The target was a dynactin domain-containing protein from Spirurina.

Target sequence: MRREHVTKSHKAEQWAQCAKFNYLLNALECVLRKFESAVQHCSVERLSRLAQLQLEMAAQERMIDQYIDLLKTDHLDENTSSANLEKGITYFQELFGILI

Starting design, a 79-residue minibinder: MSEEEKDEALAKLEKEAKERAEELVKKLSKKSDLSDDELKKIETFLFSIFRLYRYADIIRDNFFKNFDDFRKFREEFKE

All structures and outcomes here are computed predictions, and none has been tested by experiment.

Round 1 made the change K72E in the binder's second helix, and predicted binding stayed about level with the starting design. Neither lysine nor glutamate kept a steady contact with the target, which probably explains why reversing the charge mattered so little. The binder's F73 lost its contact with the target's A12. The starting design remained the running best.

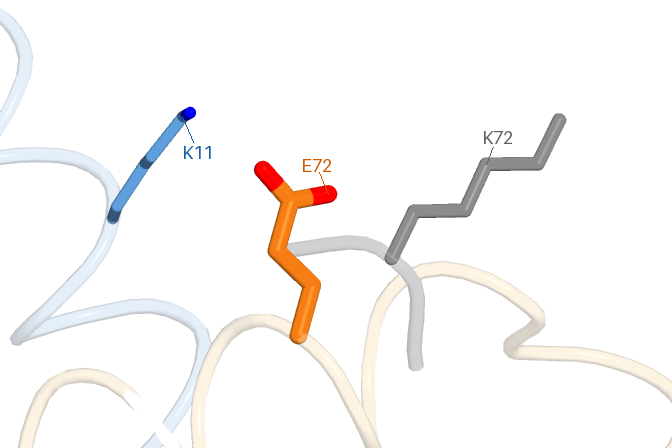
K72E near the target's K11, with the old side chain in gray, the new one in orange and the target residue in blue. In every panel, a dashed line is a polar contact in that particular model; the text goes by what most predictions agree on, which may be fewer bonds.

Round 2 tried I42M, early in the second helix, and the variant performed much like the running best in silico. Methionine lay against the target's L47 and S48 just as isoleucine had, suggesting that this spot could take a flexible hydrophobic side chain as readily as a branched one. The change was not kept.

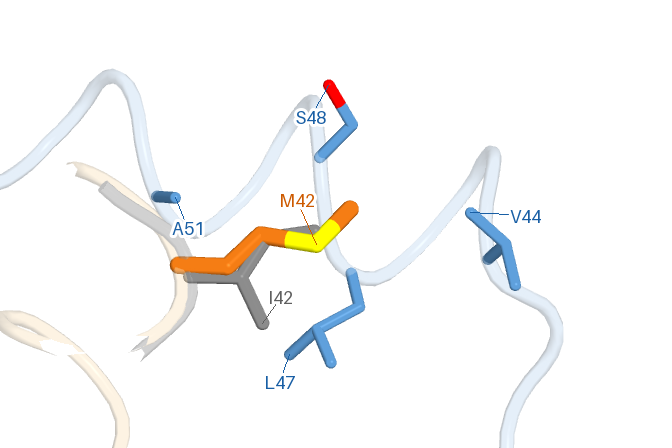
I42M beside the target's V44, L47, S48 and A51.

Round 3 paired L24V in the first helix with R74Y near the end of the second, with no real effect on predicted binding. The shorter valine gave up leucine's contact with the target's Q40, while position 74 had no steady partner before or after. The binder's F73 also came away from the target's A12 and W15. These contacts appeared to carry little weight, and neither change was adopted.

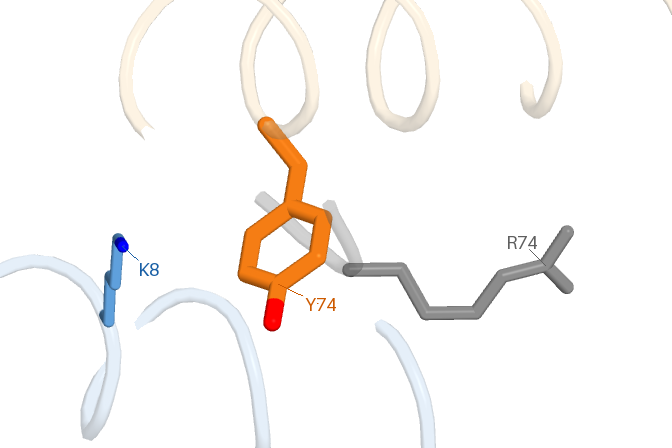
R74Y and the target's K8, with the old binder overlaid on the new pose.

In round 4, I42Y and R51Y, both in the second helix, produced a far poorer predicted binder. In the running best, I42 had rested against the target's L47 and S48, and R51 had formed salt bridges with the target's E61 and D65. The variant could not be placed reliably on the target, so its contacts were unknown. Tyrosine may have been too bulky at 42, and it lacks the charge to replace arginine at 51, but the two effects could not be separated. Both changes were dropped.

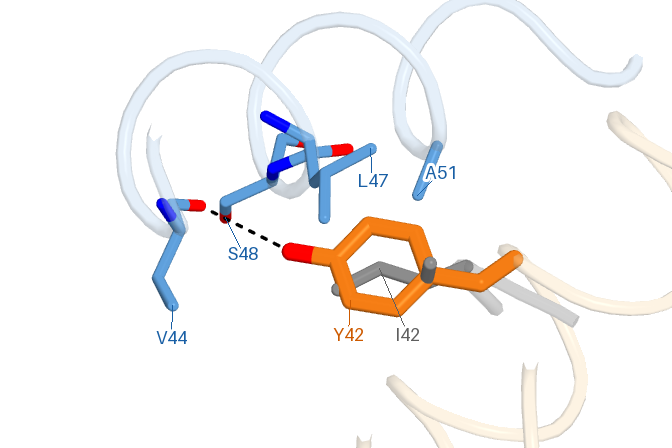
I42Y with the target's V44, L47, S48 and A51.

Round 5 combined L10F in the first helix with F67A in the second, and the design underperformed the running best in silico. F10 retained leucine's contacts with the target's I68 and K72 and also reached L71. Alanine at 67, however, lost the ring's contacts with the target's C18, D77 and E78. Elsewhere, the binder gained hydrogen bonds to the target's S48 and R33, while its own I42, F45 and F50 each lost some packing. Removing the ring was a plausible cause, although neither change was tested alone. The pair was discarded.

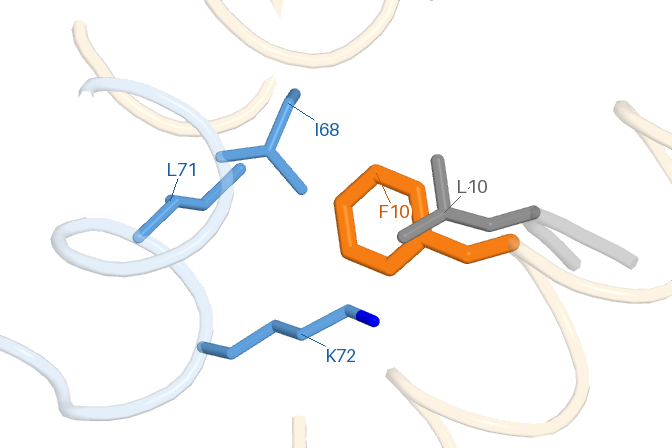
L10F next to the target's I68, L71 and K72.

Round 6 introduced R60E midway along the second helix, and the variant was predicted to bind about as well as the running best. Glutamate still touched the target's L25, but it replaced arginine's salt bridge to the target's E29 with a close approach of two negative charges. New hydrogen bonds, from E60 to the target's N26 and from the binder's Y53 to the target's R33, may have compensated, or the salt bridge may have contributed little. Arginine stayed.

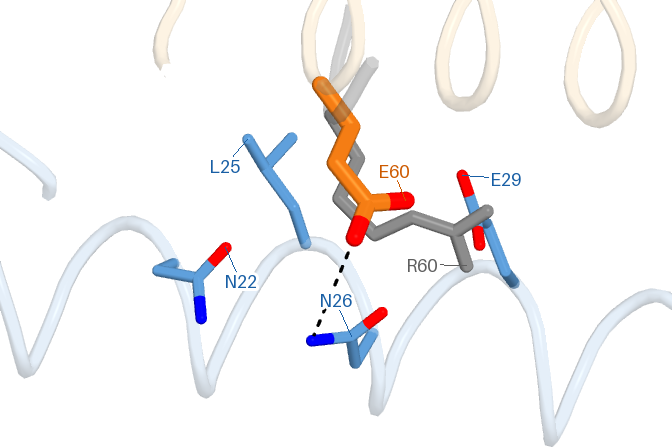
R60E among the target's N22, L25, N26 and E29.

Round 7 tested F73Y and E76H near the binder's C-terminus, and predicted binding hardly moved. F73 had contacted the target's K11, A12 and W15, whereas tyrosine held no lasting contact, and position 76 had none in either form. The binder's F63 also lost touch with the target's L76. This end of the helix seemed to contribute little, and the starting design was still the running best.

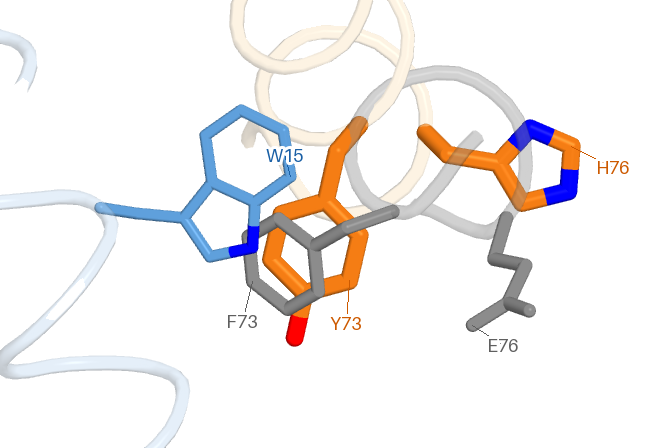
F73Y and E76H with the target's W15, the old binder superimposed on the new pose.

Round 8 brought A56V and D69I into the second helix, and the design outperformed the running best in silico. Alanine had touched the target's L28 and E29. Valine kept both and extended to the target's L32 and I64, so its extra methyl groups probably filled spare room on a largely hydrophobic surface. Position 69 made no steady contact as either residue, and the binder's F73 lost contact with the target's A12 and W15. The contacts pointed to V56, but a contribution from I69 could not be excluded. Both changes passed into the new running best.

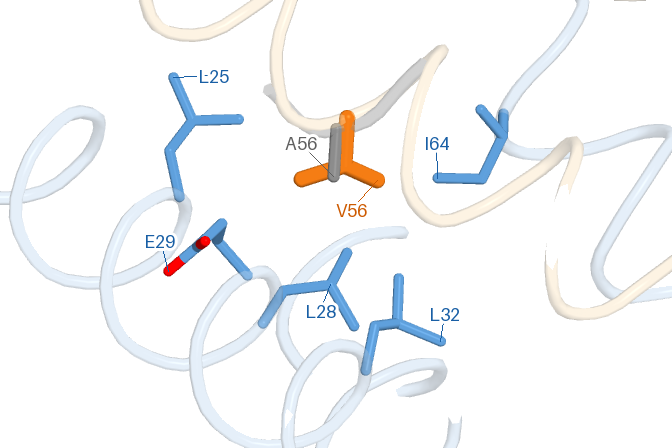
A56V amid the target's L25, L28, E29, L32 and I64.

Round 9 altered two neighbors late in the second helix with F70L and R71F, giving a comparable predicted binder. By this stage F70 only grazed the target's Q14, and leucine likewise only grazed the target's E78. R71 had leaned on the target's W15, but phenylalanine found no steady partner there, a reminder that a nearby tryptophan does not guarantee aromatic packing. Neither change was carried forward.

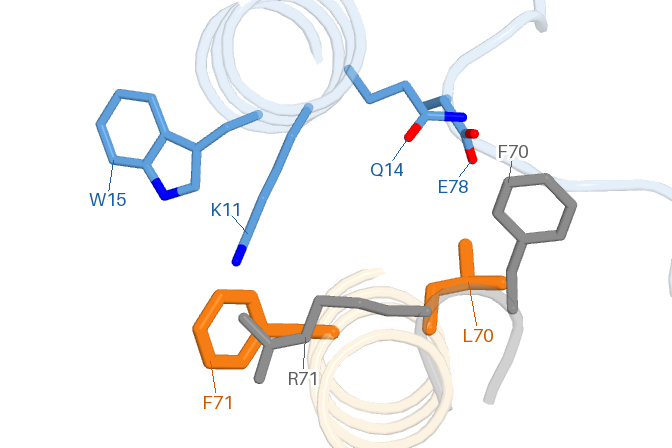
F70L and R71F near the target's K11, Q14, W15 and E78.

With R20Q in the first helix and Y55R in the second, the round 10 design was predicted to bind better than the running best. Position 20 exchanged its packing and salt bridge with the target's E36 for a hydrogen bond to the same residue. Position 55 let go of the target's I64, stayed against I68 and gained a salt bridge with D65. Arginine plausibly suited this spot because its aliphatic stem can cover a hydrophobic residue while its tip pairs with an acid. The binder's T44 and F45 also picked up contacts with the target's Q54, as did its L28 with the target's L47. The gain could not be assigned to either change alone, and both joined the running best.

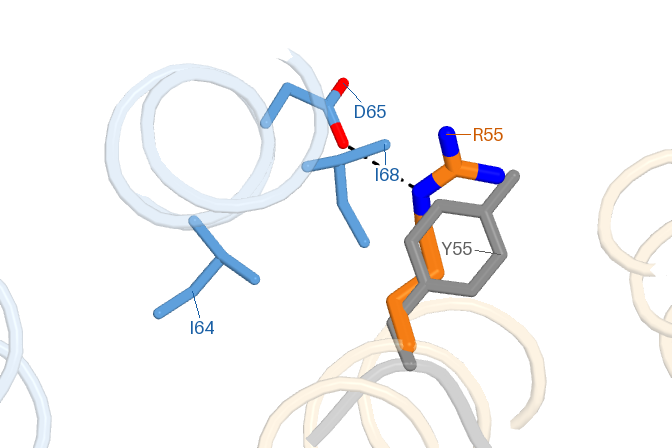
Y55R alongside the target's I64, D65 and I68.

Round 11 tried R74L by itself, and it made no appreciable difference in silico. Neither side chain at this position, late in the second helix, engaged the target steadily in this comparison. As with tyrosine in round 3, a hydrophobic residue seemed to have nothing to gain here, and R74 was retained.

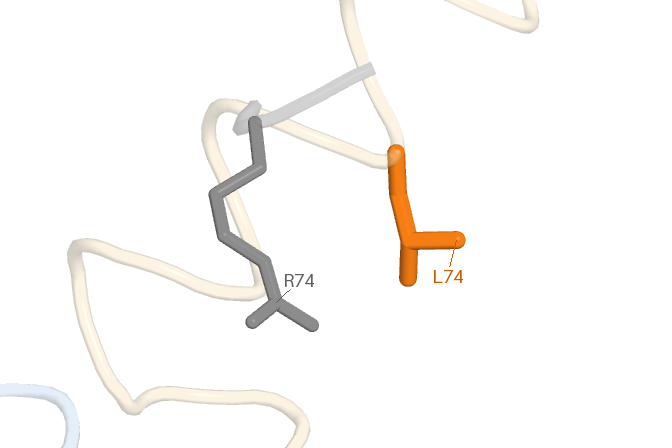
R74L with the old binder overlaid on the new pose and no target residue close enough to be drawn.

Round 12 shortened a second-helix side chain with L46V, leaving predicted binding essentially unchanged. Valine reached the target's V39 as leucine had, so the smaller hydrophobic residue was apparently sufficient, though no more useful. The running best kept its leucine.

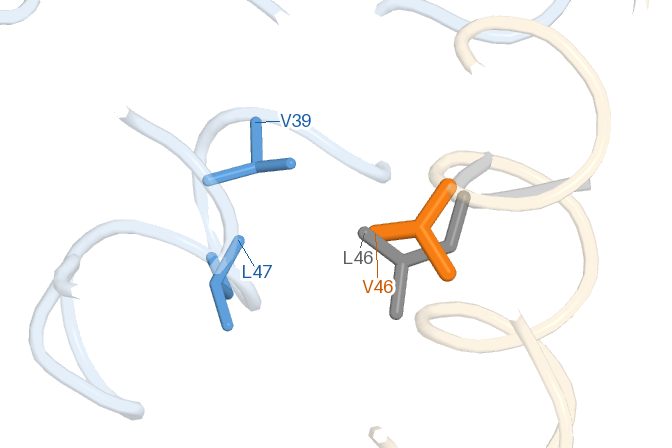
L46V beside the target's V39 and L47.

In round 13, T44A and R60L in the second helix gave a design on a par with the running best in silico. Alanine reduced threonine's contact with the target's Q54 to a light touch. R60 had by now been lying along the target's L25, N26 and E29, hydrogen bonding to N26 and sitting near the like charge of the target's R33. Leucine kept the packing with L25 and N26 while shedding both the hydrogen bond and the possible repulsion. Together with round 6, this suggested that position 60 did not need a positive charge. Neither change was kept.

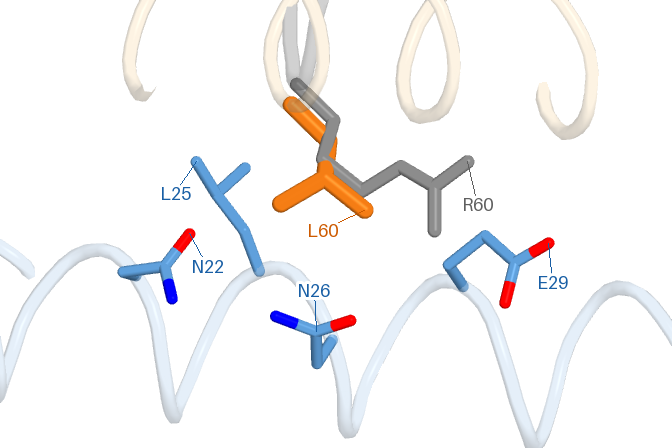
R60L with the target's N22, L25, N26 and E29.

Round 14 replaced two acidic residues through E3K in the first helix and D57A in the second, and the variant was predicted to bind neither better nor worse. E3 had rested on the target's K72, which K3 only brushed. Alanine removed a negative charge close to the target's E29 but scarcely touched that residue. Elsewhere, the binder's F70 gained the target's C18, while its K6 lost packing with the target's K72, and hydrogen bonds to the target's Q54 and E29 disappeared. These losses may have offset any relief from repulsion. The running best stood.

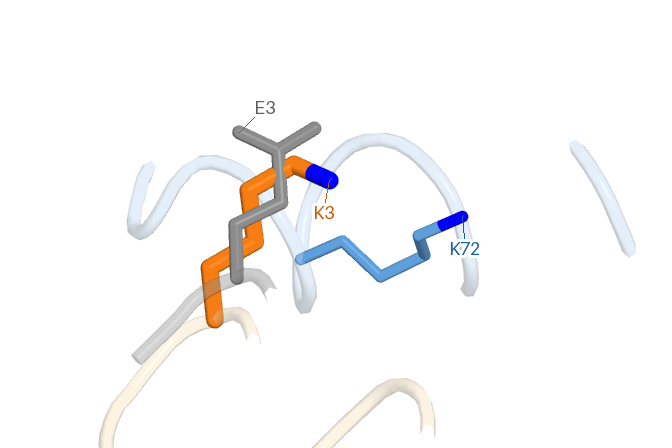
E3K next to the target's K72.

Round 15 made the single change N66I in the second helix and yielded a better predicted binder. Asparagine had hydrogen bonded to the backbone of the target's L76, whereas isoleucine made only glancing contact with the target's C18, L76, D77 and E78. Those contacts did not explain the gain by themselves. The effect may have been indirect, since the binder's F67 now reached the target's A19 and N22, and its F70 reached the target's C18. Isoleucine generally suits a helix better than asparagine does and may have helped seat these rings. N66I became part of the running best.

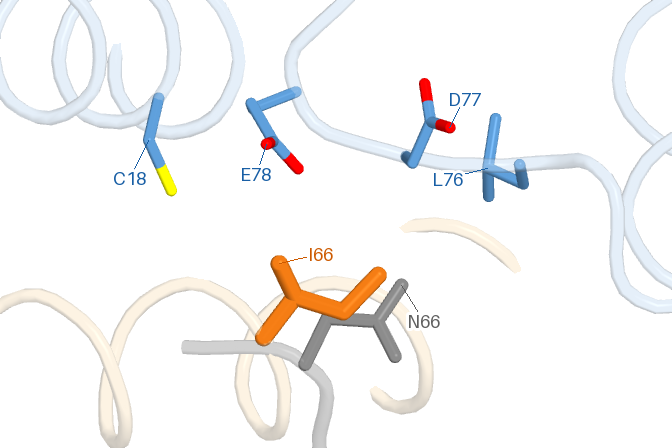
N66I near the target's C18, L76, D77 and E78.

Round 16 combined L52I and D57K in the middle of the second helix, and the design roughly matched the running best in silico. Isoleucine preserved leucine's contacts with the target's L32, E61 and F92 and traded I64 for M57 and Q60. Lysine removed the like-charge pairing with the target's E29 but only skimmed that residue, forming no salt bridge. As in round 14, a variant without D57 showed no net benefit, and both changes were left behind.

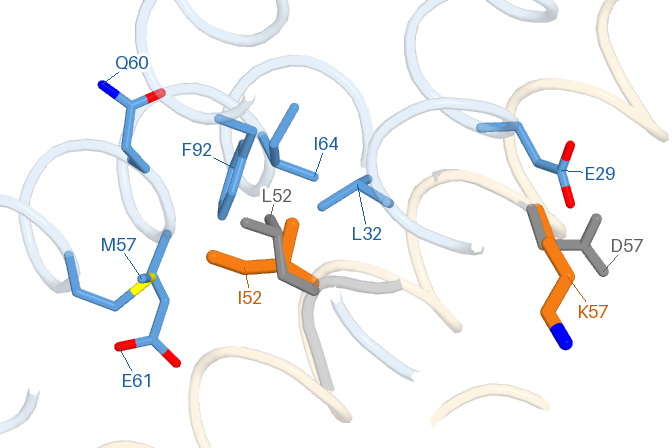
L52I and D57K with the target's E29, L32, M57, Q60, E61, I64 and F92.

Round 17 placed V56R and F67P in the second helix, and the variant underperformed by a wide margin in silico. Arginine formed a salt bridge with the target's E29 and hydrogen bonds to its N26 and the backbone of L25, but abandoned valine's contacts with the target's L32 and I64. F67 had covered the target's W15, C18, A19 and N22, whereas proline hardly reached C18 and E78. The binder's Y53 and R60 lost some packing too. The new polar contacts apparently could not make up for the lost hydrophobic ones, and proline, which lacks a backbone NH, may have disturbed the helix. Either change could have dominated, and both were rejected.

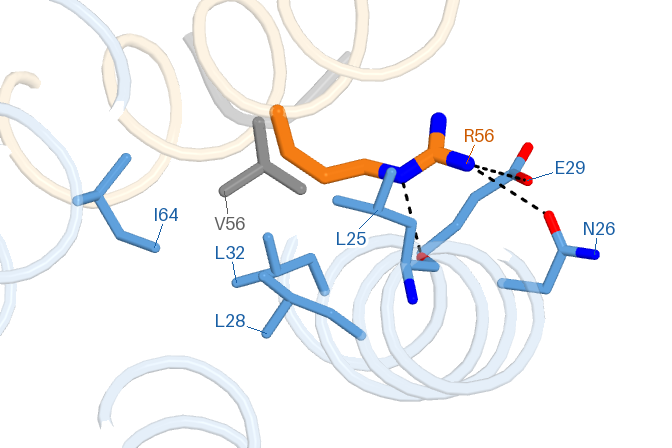
V56R among the target's L25, N26, L28, E29, L32 and I64.

Round 18 tested R60K, and predicted binding held steady. Lysine lay along the target's L25, N26 and E29, just as arginine had. Every residue tried at this second-helix position touched the target's L25, so a side chain long enough to reach it may have mattered more than charge. R60 remained in the running best.

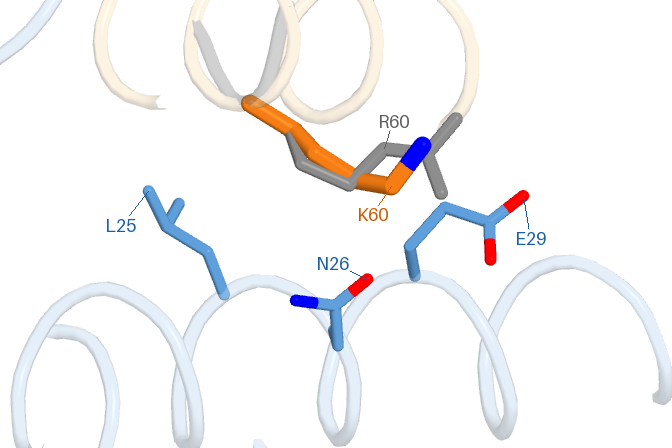
R60K beside the target's L25, N26 and E29.

Round 19 paired L24S in the first helix with F77Y at the end of the second, producing an about equally good predicted binder. Serine lost leucine's contact with the target's Q40, and tyrosine lost phenylalanine's contact with the target's K11, while the binder's L52 gained one with the target's Q60. In line with round 3, position 24 and the binder's tail looked peripheral. Neither change was adopted.

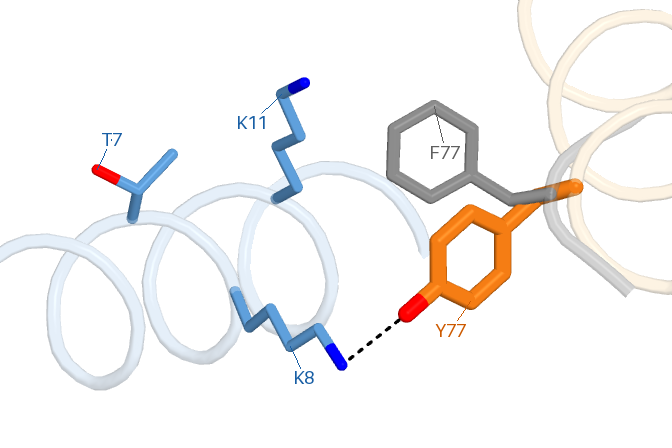
F77Y near the target's T7, K8 and K11.

The overall best was the round 15 design, which carried R20Q, Y55R, A56V, N66I and D69I. It was predicted to bind far better than the starting design, and its interface was modelled with confidence.

Final sequence: MSEEEKDEALAKLEKEAKEQAEELVKKLSKKSDLSDDELKKIETFLFSIFRLYRRVDIIRDNFFKIFDIFRKFREEFKE

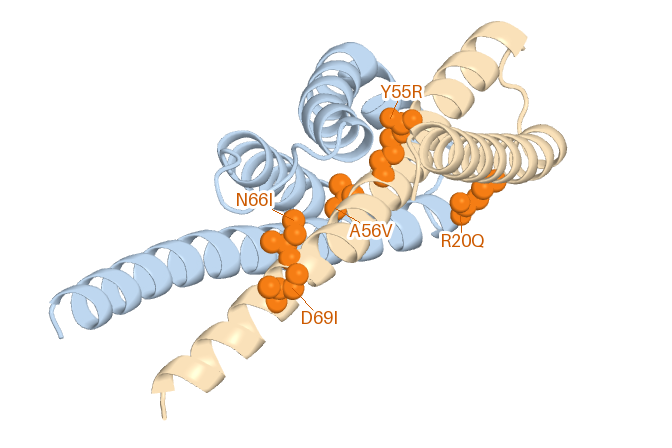
The whole final complex, with the target in pale blue, the binder in pale orange and the side chains that differ from the start as orange spheres.

Overall, the predictions favored a binder that laid a long, largely hydrophobic helical face across the target's helices. The binder's F45, I49, L52, Y53 and I59 covered a surface that included the target's L25, L32, F35, M57, I64 and I68, although only position 52 among them was varied, and it accepted isoleucine. At binder position 56, the favored residue was a compact hydrophobic one, valine, that reached the target's L32 and I64. Farther along, the binder's aromatic F63 and F67 spread over the target's surface around C18 and N22, and isoleucine was preferred to asparagine at binder position 66, the only gain traced to a single change. Binder positions 42 and 46 tolerated similar aliphatic side chains.

Beside this hydrophobic face, the favored design set arginines at 51 and 55 against the target's acidic E61 and D65, while its K6 and D7 paired with the target's D74 and K72. Changes at binder positions 24, 57 and 60, and those tried from 70 to 77, made little predicted difference. The predictions argued against combining a bulky ring at 42 with loss of the charge at 51, against a long charged residue at 56, and against replacing F67 with alanine or proline, with the caution that each of these warnings came from a round with two changes.